Mutating a nanobody against a Corynebacterium SHOCT-like domain

The surface covered by the binder was a mostly helical face of a DUF1707 SHOCT-like domain-containing protein from Corynebacterium, together with adjoining loop residues. It mixed hydrophobic side chains with small polar and charged ones. All structures and binding outcomes here came from computation, and none was measured.

Target sequence, possibly one domain of the full protein: MDDHLRLSDNERISAMSALATHFTEGRLDTSEFDERTLAASQAKTRGDLRPLFDDLPGQLPAALDGARR

Starting nanobody (VHH), 126 residues: QVQLVESGGGLVQAGGSLRLSCAASGNISKSYLLGWYRQTPGSQRELVATIASYANDDAGNTNYVDSVKGRFTISGDNAKNTVYLQMSSLKPEDTAVYYCNLGQLASGGDSAESYWGQGTQVTVSS

In silico complex, binder last:
């Protein structure tokens, strides 16, 4: 998918929700959760979000559709 | 700035119910993610439930961890800037400090804010 496509506010919130799930599964400590959540909220494009999920399995936010796990 | 205050915790017998409140004050965004988390000593915080609110006034999406599905319900009251966690059929393993977290976008969408409450103790006696 095109990494230059801009995100909606709802897509940024969806990404933050996905990070919260990973946090409670123990994949992120509190500091990492805070940092990635901030980065997701400031993201402008799909390419800004992608690195926040590269090392996490499974669930991806809708804005990163078609991405491999 | 936003301040979060949790309330509604306490001591309850197994099988009982409690309703937790997370009251937010300050500049609350139209788009936000609010989560209830819980923590026991020696463990990491565990997600319990989330509710997302979207700027287009769609009903918020809710999520629950499997261990509380069917027993806990998260809901919001926009007029009061308050989110609730209704807990039913409580079990001793639900004993924990419960925290709320608010993630929201600042005006204009260029920055974000994350806030934690101070926590409220829930103790479920057998």
């Amino acid at each position: 998918m095109d990494d230059h496509l801009r995100l909606s506010d709802n897509e940024r919130i969806s990404a933050m929700s996905a990070l919260a799930t990973h946090f409670t599964e123990g994949r992120l400590d509190t500091s990492e959760f805070d940092e990635r959540t901030l980065a997701a909220s400031q993201a402008k494009t799909r390419g800004d979000l992608r690195p926040l999920f590269d090392d996490l399995p499974g669930q991806l936010p809708a804005a990163l559709d078609g991405a491999r796990r | 700035q936003v301040q979060l205050v949790e309330s509604g915790g306490g001591l309850v017998q197994a099988g009982g119910s409690l309703r937790l409140s997370c009251a937010a004050s300050g500049n609350i965004s139209k788009s936000y993610l609010l989560g209830w988390y819980r923590q026991t000593p020696g463990s990491q915080r565990e997600l319990v439930a989330t509710i997302a609110s979207y700027a287009n006034d769609d009903a918020g999406n809710t999520n629950y961890v499997d261990s509380v599905k069917g027993r806990f319900t998260i809901s919001g009251d926009n007029a009061k800037n308050t989110v609730y966690l209704q807990m039913s059929s409580l079990k001793p393993e639900d004993t924990a400090v419960y925290y709320c977290n608010l993630g929201q976008l600042a005006s204009g969408g260029d920055s974000a804010e994350s806030y934690w409450g101070q926590g409220t103790q829930v103790t479920v006696s057998s």

Numbering is sequential along each chain and follows no antibody scheme. Mutated residues are always the binder's, and the residues they touch are the target's. Each trial was made on, and compared with, the best design so far, called the working design.

Trial 1 introduced G103W in CDR3. The starting design could not be placed reliably on the target, so Gly103 had no known contacts. The mutation was computed to be favorable and was kept. Trp103 lay against the target's Met16, Thr37, Leu38 and Ser41. A broad ring where there had been no side chain probably gave the loop a hydrophobic anchor.

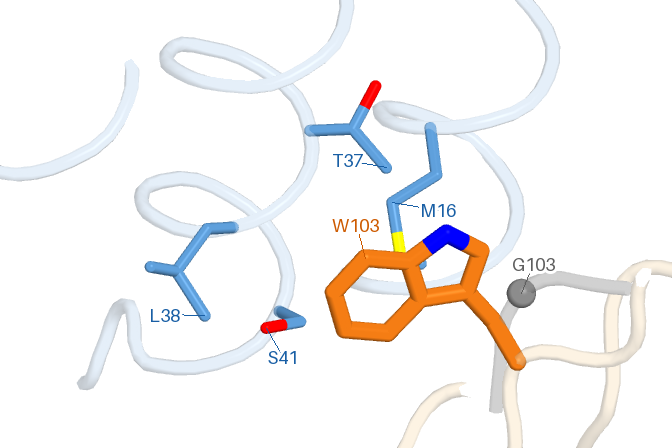
G103W beside the target's Met16, Thr37, Leu38 and Ser41, with the old residue gray, the new one orange and target residues blue. The close-ups each come from a single predicted structure, whose polar contacts are dashed; the discussion ignores those that don't recur across predictions.

Trial 2 tested A112L in CDR3, where alanine rested on the target's Ser41. The computed outcome was essentially neutral, and alanine stayed. Leucine added Ile13 and Met16 and formed a backbone-to-backbone hydrogen bond with Ser41. The binder's Leu105, however, left Arg12 and Ile13, which may have offset the gain.

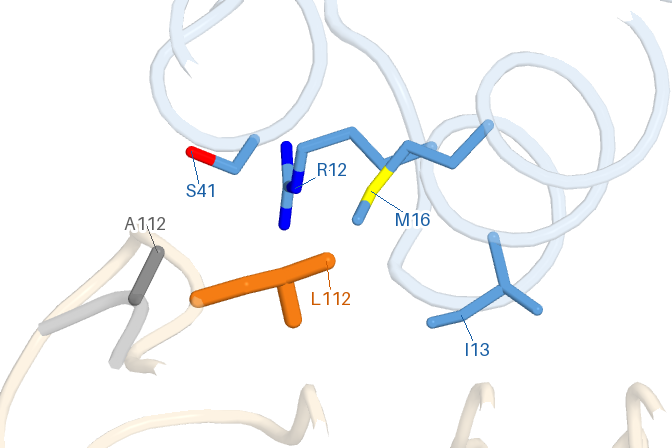
A112L with the target's Arg12, Ile13, Met16 and Ser41.

Trial 3 made Y32I in CDR1, replacing a tyrosine that only grazed the target's Ile13. This was computed to be strongly unfavorable. The variant had no dependable placement. So faint an original contact did not explain the loss, though a beta-branched residue may have altered the loop's shape.

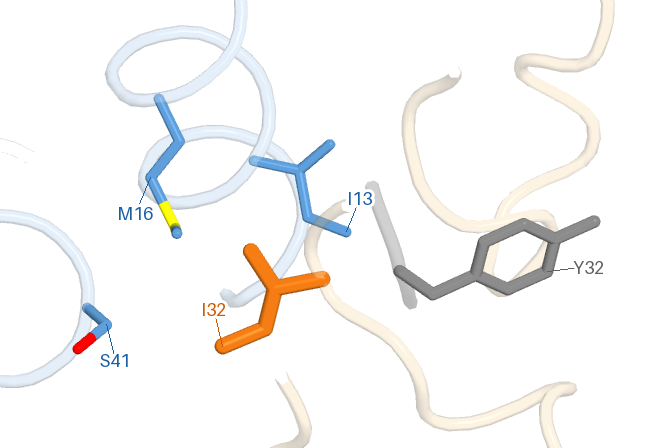
Y32I with the target's Ile13, Met16 and Ser41.

Trial 4 combined Y54F and A55V in CDR2 with G108R in CDR3. Tyr54 had lain against the target's Asn10, Ile13 and Ser14, the backbone of Ala55 had hydrogen-bonded to Asn10, and Gly108 had brushed Asp9. The set was computed to be unfavorable. The binding arrangement became uncertain, and no single mutation could be blamed.

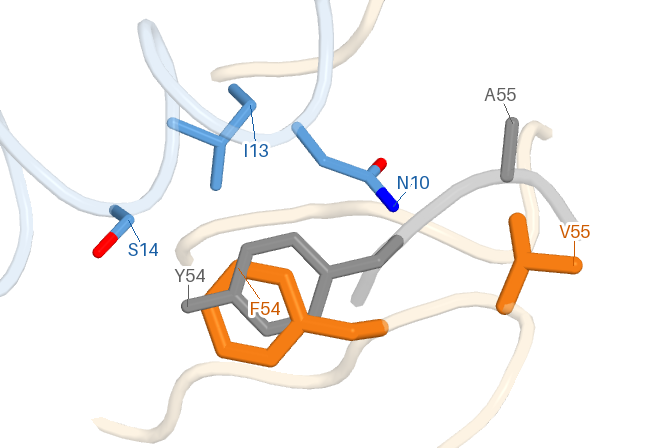
Y54F and A55V near the target's Asn10, Ile13 and Ser14.

Trial 5 took Y54F alone, removing just the hydroxyl from the ring that covered Asn10, Ile13 and Ser14. The result was computed to be unfavorable, so tyrosine remained. Phenylalanine held Ile13 and Ser14 but lost Asn10, suggesting that the hydroxyl helped seat the ring on this partly polar patch.

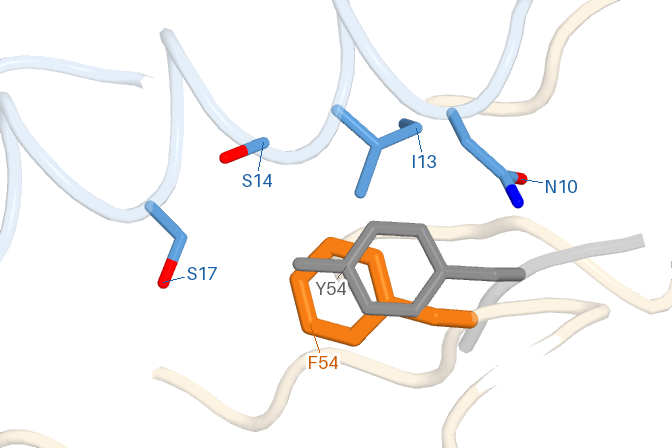
Y54F with the target's Asn10, Ile13, Ser14 and Ser17.

Trial 6 paired Y32N with A55D. Tyr32 had skimmed the target's Ile13, and Ala55 had bonded to Asn10 through its backbone. The pair was computed to be favorable, and both entered the working design. Asn32 remained marginal at the interface, while Asp55 kept the backbone bond and added a side-chain hydrogen bond to Asn10. The binder's Leu33 also reached Ile13, and its Asn63 met Ser17 and Ala20. A carboxylate suits an asparagine partner, but neither mutation was tested alone.

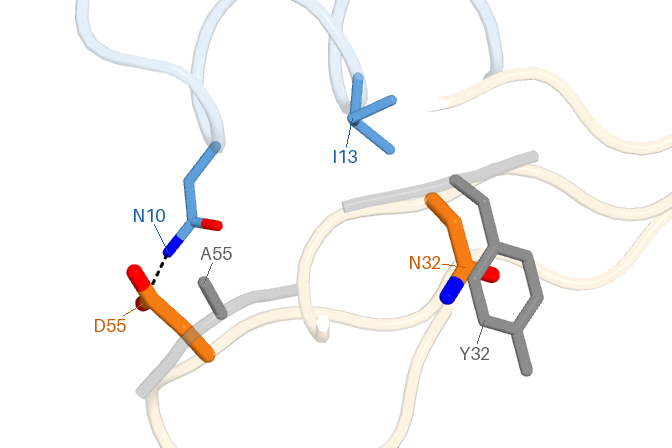
A55D and Y32N with the target's Asn10 and Ile13.

In trial 7, N32E put a longer, charged side chain where asparagine just reached the target's Ile13. It was computed to be highly unfavorable. Glutamate touched Ile13 no more firmly, while the binder's Leu47 slid from Phe33 to Ala20 and Thr24, and its Asn63 left Ala20. These distant changes hinted that the whole nanobody had shifted.

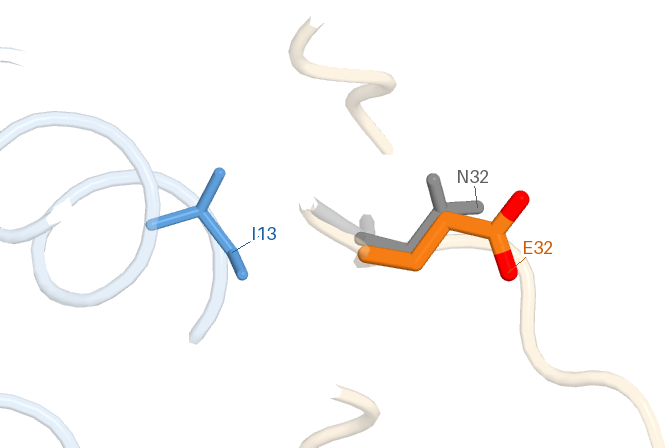
N32E beside the target's Ile13.

Trial 8 brought together S31Y and Y54R. Ser31, in CDR1, had touched the target's Asp9 and hydrogen-bonded to Asn10, while Tyr54 had covered Asn10, Ile13 and Ser14. The combination was computed to be very unfavorable. No trustworthy complex emerged, possibly because both residues facing Asn10 had been replaced at once.

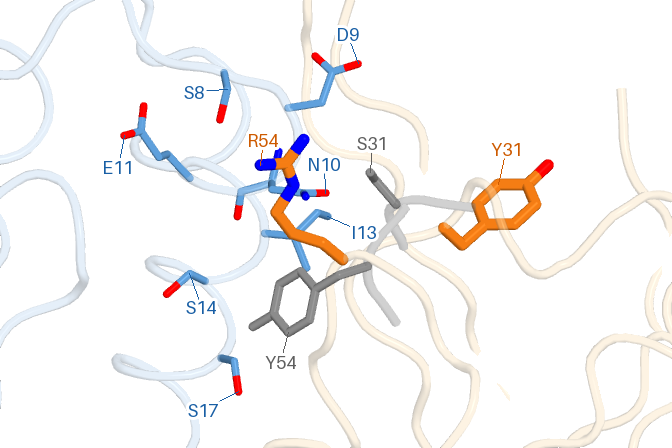
Y54R and S31Y, with the variant laid onto the earlier design's pose, near the target's Asp9, Asn10, Ile13 and Ser14.

Trial 9 returned to A112L, now with Asn32 and Asp55 present and Ala112 still resting on the target's Ser41. This time it was computed to be strongly favorable and was adopted. Leu112 contacted Arg12, Ile13, Met16 and Ser41, pairing backbones with the last. The binder's framework gained contacts with Phe33, Thr30 and Ser17, although Asp55 lost its side-chain bond to Asn10. Leucine probably filled a hydrophobic space beside Ile13 and Met16, and the contrast with trial 2 suggested that its value depended on the other loops.

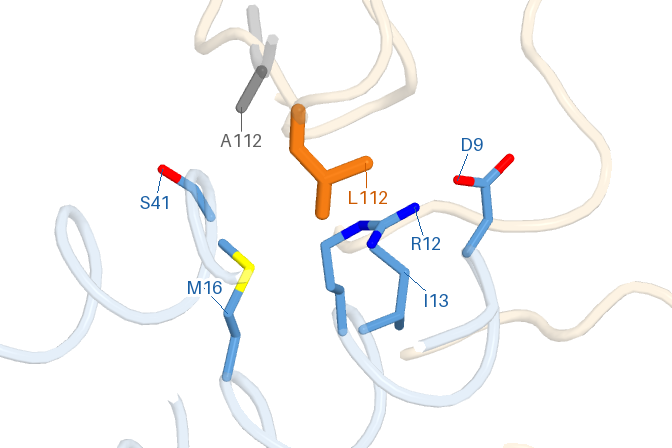
A112L among the target's Asp9, Arg12, Ile13, Met16 and Ser41.

Trial 10 changed two CDR2 neighbors, D55H and N56T. The backbone of Asp55 had bonded to the target's Asn10, which Asn56 touched lightly. The change was computed to be unfavorable by a wide margin. Neither new residue kept a stable contact, and the binder's Asn61 lost its hydrogen bond to Ser17, as though CDR2 had loosened from the helix.

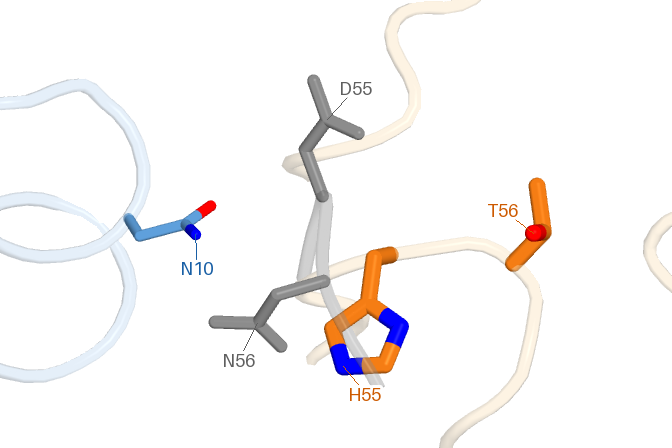
D55H and N56T near the target's Asn10.

Trial 11 joined Y54H to D110W. Tyr54 had spanned the target's Asn10, Ile13 and Ser14, and Asp110, in CDR3, had formed a salt bridge with Lys44. Together they were computed to be strongly unfavorable. His54 touched Asn10 and hydrogen-bonded to Ser14 but missed Ile13. Trp110 lay along Gln42, Ala43 and Lys44, with a backbone bond to Arg12. The added contacts apparently could not repay the lost charge pair, the lost Ile13 contact, or both.

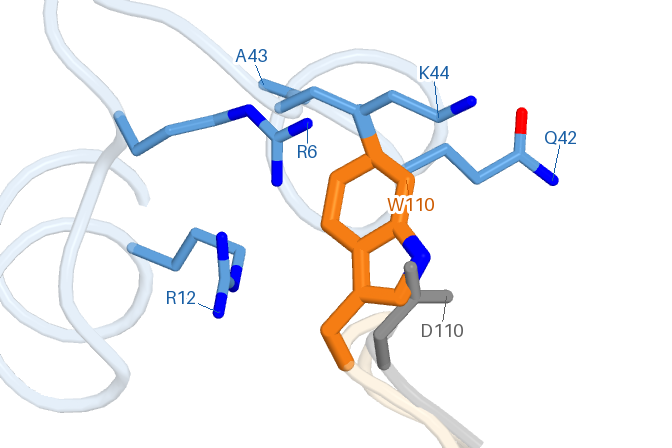
D110W with the target's Arg6, Arg12, Gln42, Ala43 and Lys44.

Trial 12 made S31H, Y54H and L112Y, one in each CDR. Ser31 had engaged the target's Asp9 and Asn10, Tyr54 had engaged Asn10, Ile13 and Ser14, and Leu112 had sat among Arg12, Ile13, Met16 and Ser41. The trio was computed to be highly unfavorable. The binder could no longer be positioned with confidence, leaving each mutation's share unknown.

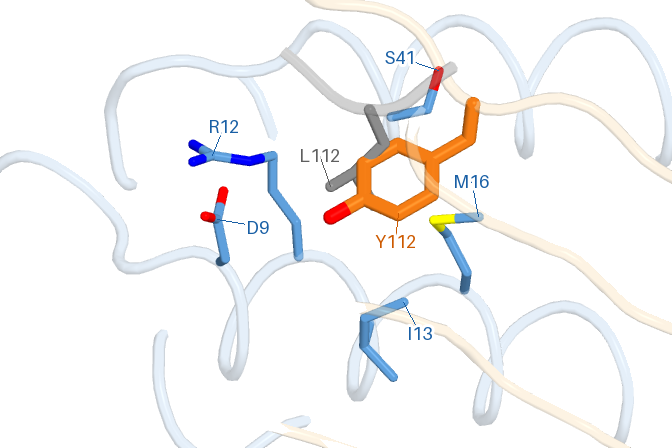
L112Y with the target's Asp9, Arg12, Ile13, Met16 and Ser41.

Trial 13 isolated Y54R, exchanging the ring over Asn10, Ile13 and Ser14 for a flexible, positive side chain. Its effect was computed to be very unfavorable. Like histidine, arginine touched Asn10 and hydrogen-bonded to Ser14 while giving up Ile13, and framework contacts with Phe33 and Ser17 vanished. Taken with Y54F, this suggested that the site needed both tyrosine's hydrophobic ring and its polar tip.

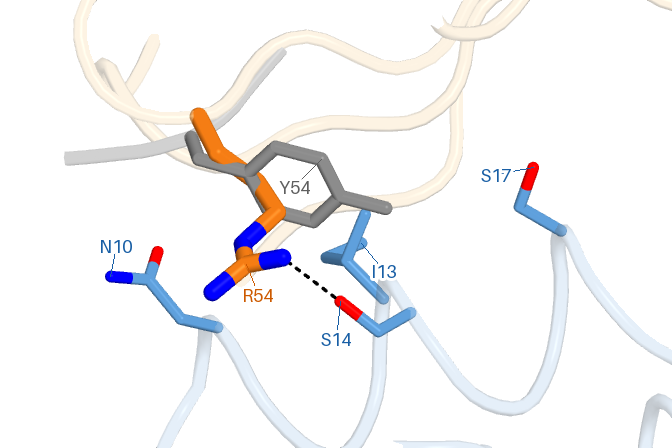
Y54R with the target's Asn10, Ile13, Ser14 and Ser17.

Trial 14 tried N32L, a hydrophobic residue of similar size to the asparagine at the fringe of the target's Ile13. The swap was computed to be strongly unfavorable. Leucine made only glancing contact with Ile13, Met16 and Ser41, while the binder's Ser31 left Asp9 and its framework lost contacts with Phe33 and Thr30. The binder may have been nudged out of position for little return.

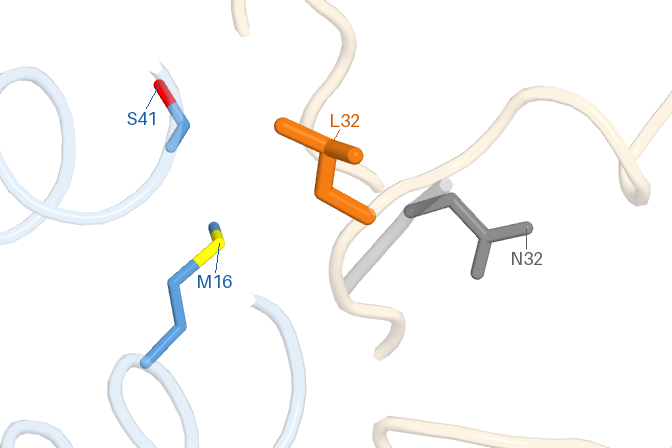
N32L, with the old binder laid onto the new pose, near the target's Met16 and Ser41.

Trial 15 tested N32D, keeping the shape of the asparagine that brushed Ile13 but adding a negative charge. This was computed to be highly unfavorable, and no reliable binding arrangement was found. With both acidic and both aliphatic replacements faring badly, Asn32 may have supported the loop's conformation, though its target contacts offered no explanation.

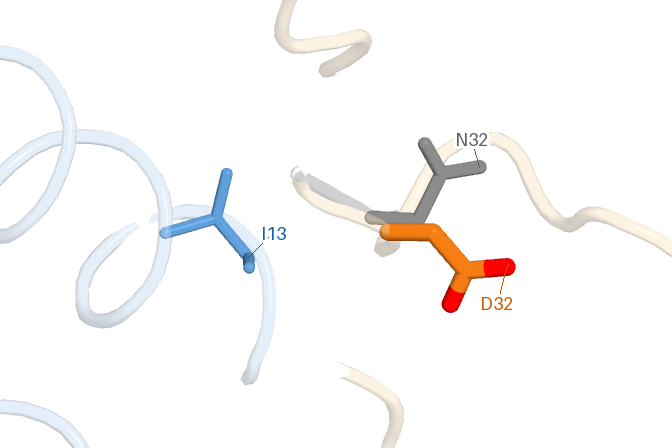
N32D beside the target's Ile13.

Trial 16 combined L34V, S53L and L105S. Leu34 had no lasting target contact, Ser53 grazed Ile13, and Leu105 grazed Asp9. The set was computed to be favorable, and all three were carried forward. Val34 and Leu53 made no stable contact, whereas Ser105 hydrogen-bonded to Asp9. The binder's Tyr54 gained a bond to the Ser14 backbone and its Asp110 a salt bridge with Arg12, although contacts were lost at its Ser31, Leu33 and Tyr37. A hydroxyl plausibly suited Asp9 better than leucine did, but the credit could not be divided.

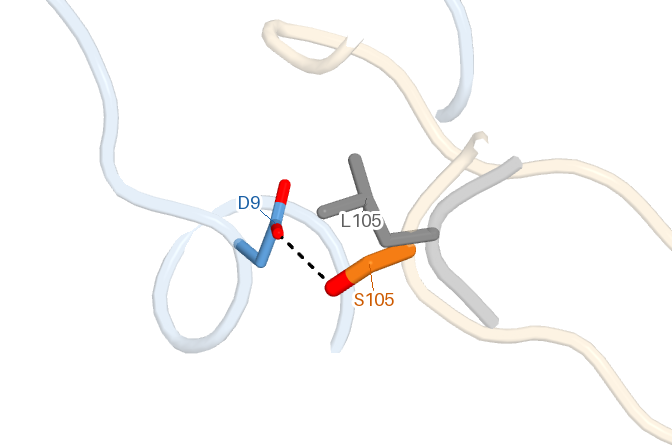
L105S beside the target's Asp9.

Trial 17 made L112F. Leucine by then touched the target's Asp9, Arg12, Ile13, Met16 and Ser41, with backbone hydrogen bonds to Ser41 and Gln42. The mutation was computed to be unfavorable. Phenylalanine kept the same neighbors but lost the Gln42 bond, and the Tyr54 bond to Ser14, the Ser105 bond to Asp9 and the Asp110 bridge to Arg12 also disappeared. The larger ring probably pushed these polar pairs apart.

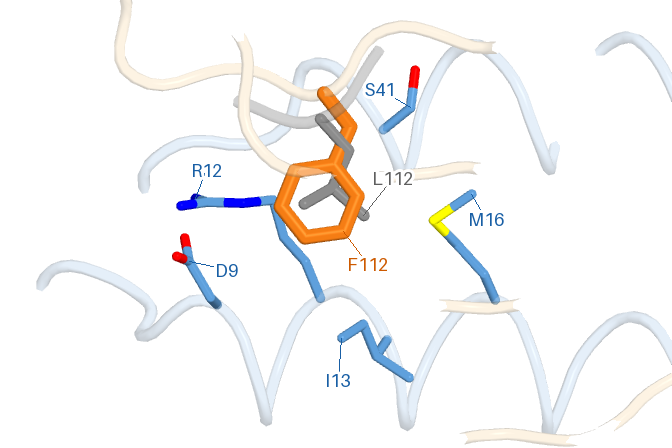
L112F among the target's Asp9, Arg12, Ile13, Met16 and Ser41.

Trial 18 moved a negative charge along CDR3 with D110A and S111D. Asp110 had formed salt bridges with the target's Arg6 and Arg12, touched Lys44, and bonded through its backbone to Arg12 and Lys44. Ser111 had rested on Gln42. The move was computed to be unfavorable. Ala110 kept the backbone bond to Arg12 and the Lys44 contact, while Asp111 stayed on Gln42 and paired with Lys44. That new bridge apparently did not replace those with the arginines.

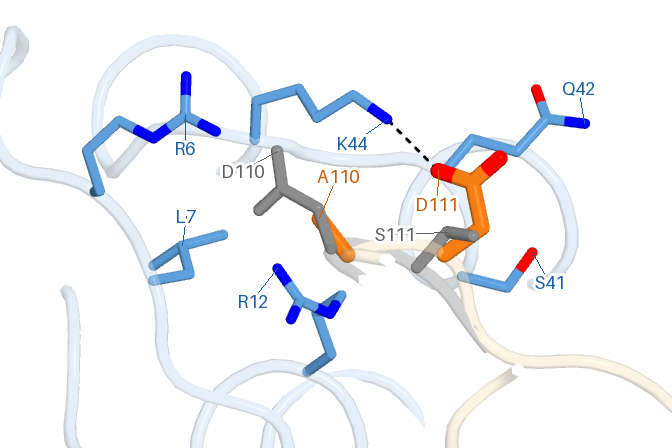
D110A and S111D near the target's Arg6, Arg12, Gln42 and Lys44.

The best design overall came from trial 16 and carried Y32N, L34V, S53L, A55D, G103W, L105S and A112L. It was computed to be far more favorable than the start, with a confidently predicted interface.

Final sequence: QVQLVESGGGLVQAGGSLRLSCAASGNISKSNLVGWYRQTPGSQRELVATIALYDNDDAGNTNYVDSVKGRFTISGDNAKNTVYLQMSSLKPEDTAVYYCNLWQSASGGDSLESYWGQGTQVTVSS

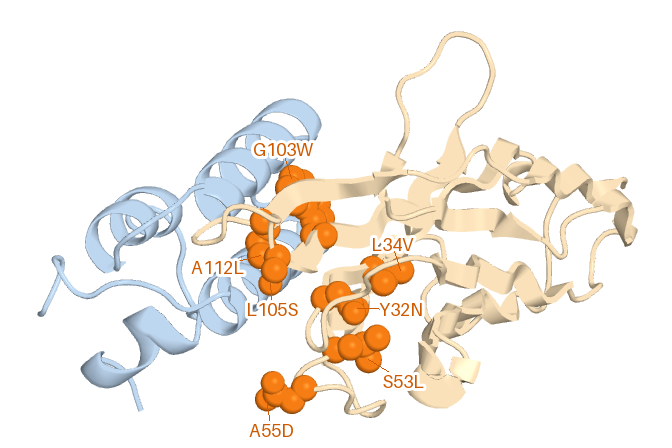
The whole final complex, with the target pale blue, the binder pale orange and side chains that differ from the start as orange spheres.

On this target, the predictions favored a hydrophobic center ringed by matched polar groups. At the center, the binder's Trp103 covered Met16, Thr37 and Ser41, and its Leu112 fitted against Ile13 and Met16 while pairing backbones with Ser41. Around them, the favored design had tyrosine at 54 for Asn10, Ile13 and Ser14, aspartate at 110 for Arg6 and Arg12, and small hydroxyl side chains at 31 and 105 for Asn10 and Asp9, although the choices at those last three positions were tested only in combinations. The binder's Leu33 on Met16, Leu47 on Phe23 and Phe33, Asn61 and Asn63 along Ser17 to Thr21, and Ser111 on Gln42 completed the interface without being varied singly.

The predictions disfavored aromatic residues at 112, every tested substitute for Tyr54, and combinations that removed the charge at 110. They also disfavored acidic or aliphatic residues at 32, where neutral, polar asparagine was preferred despite hardly meeting the target.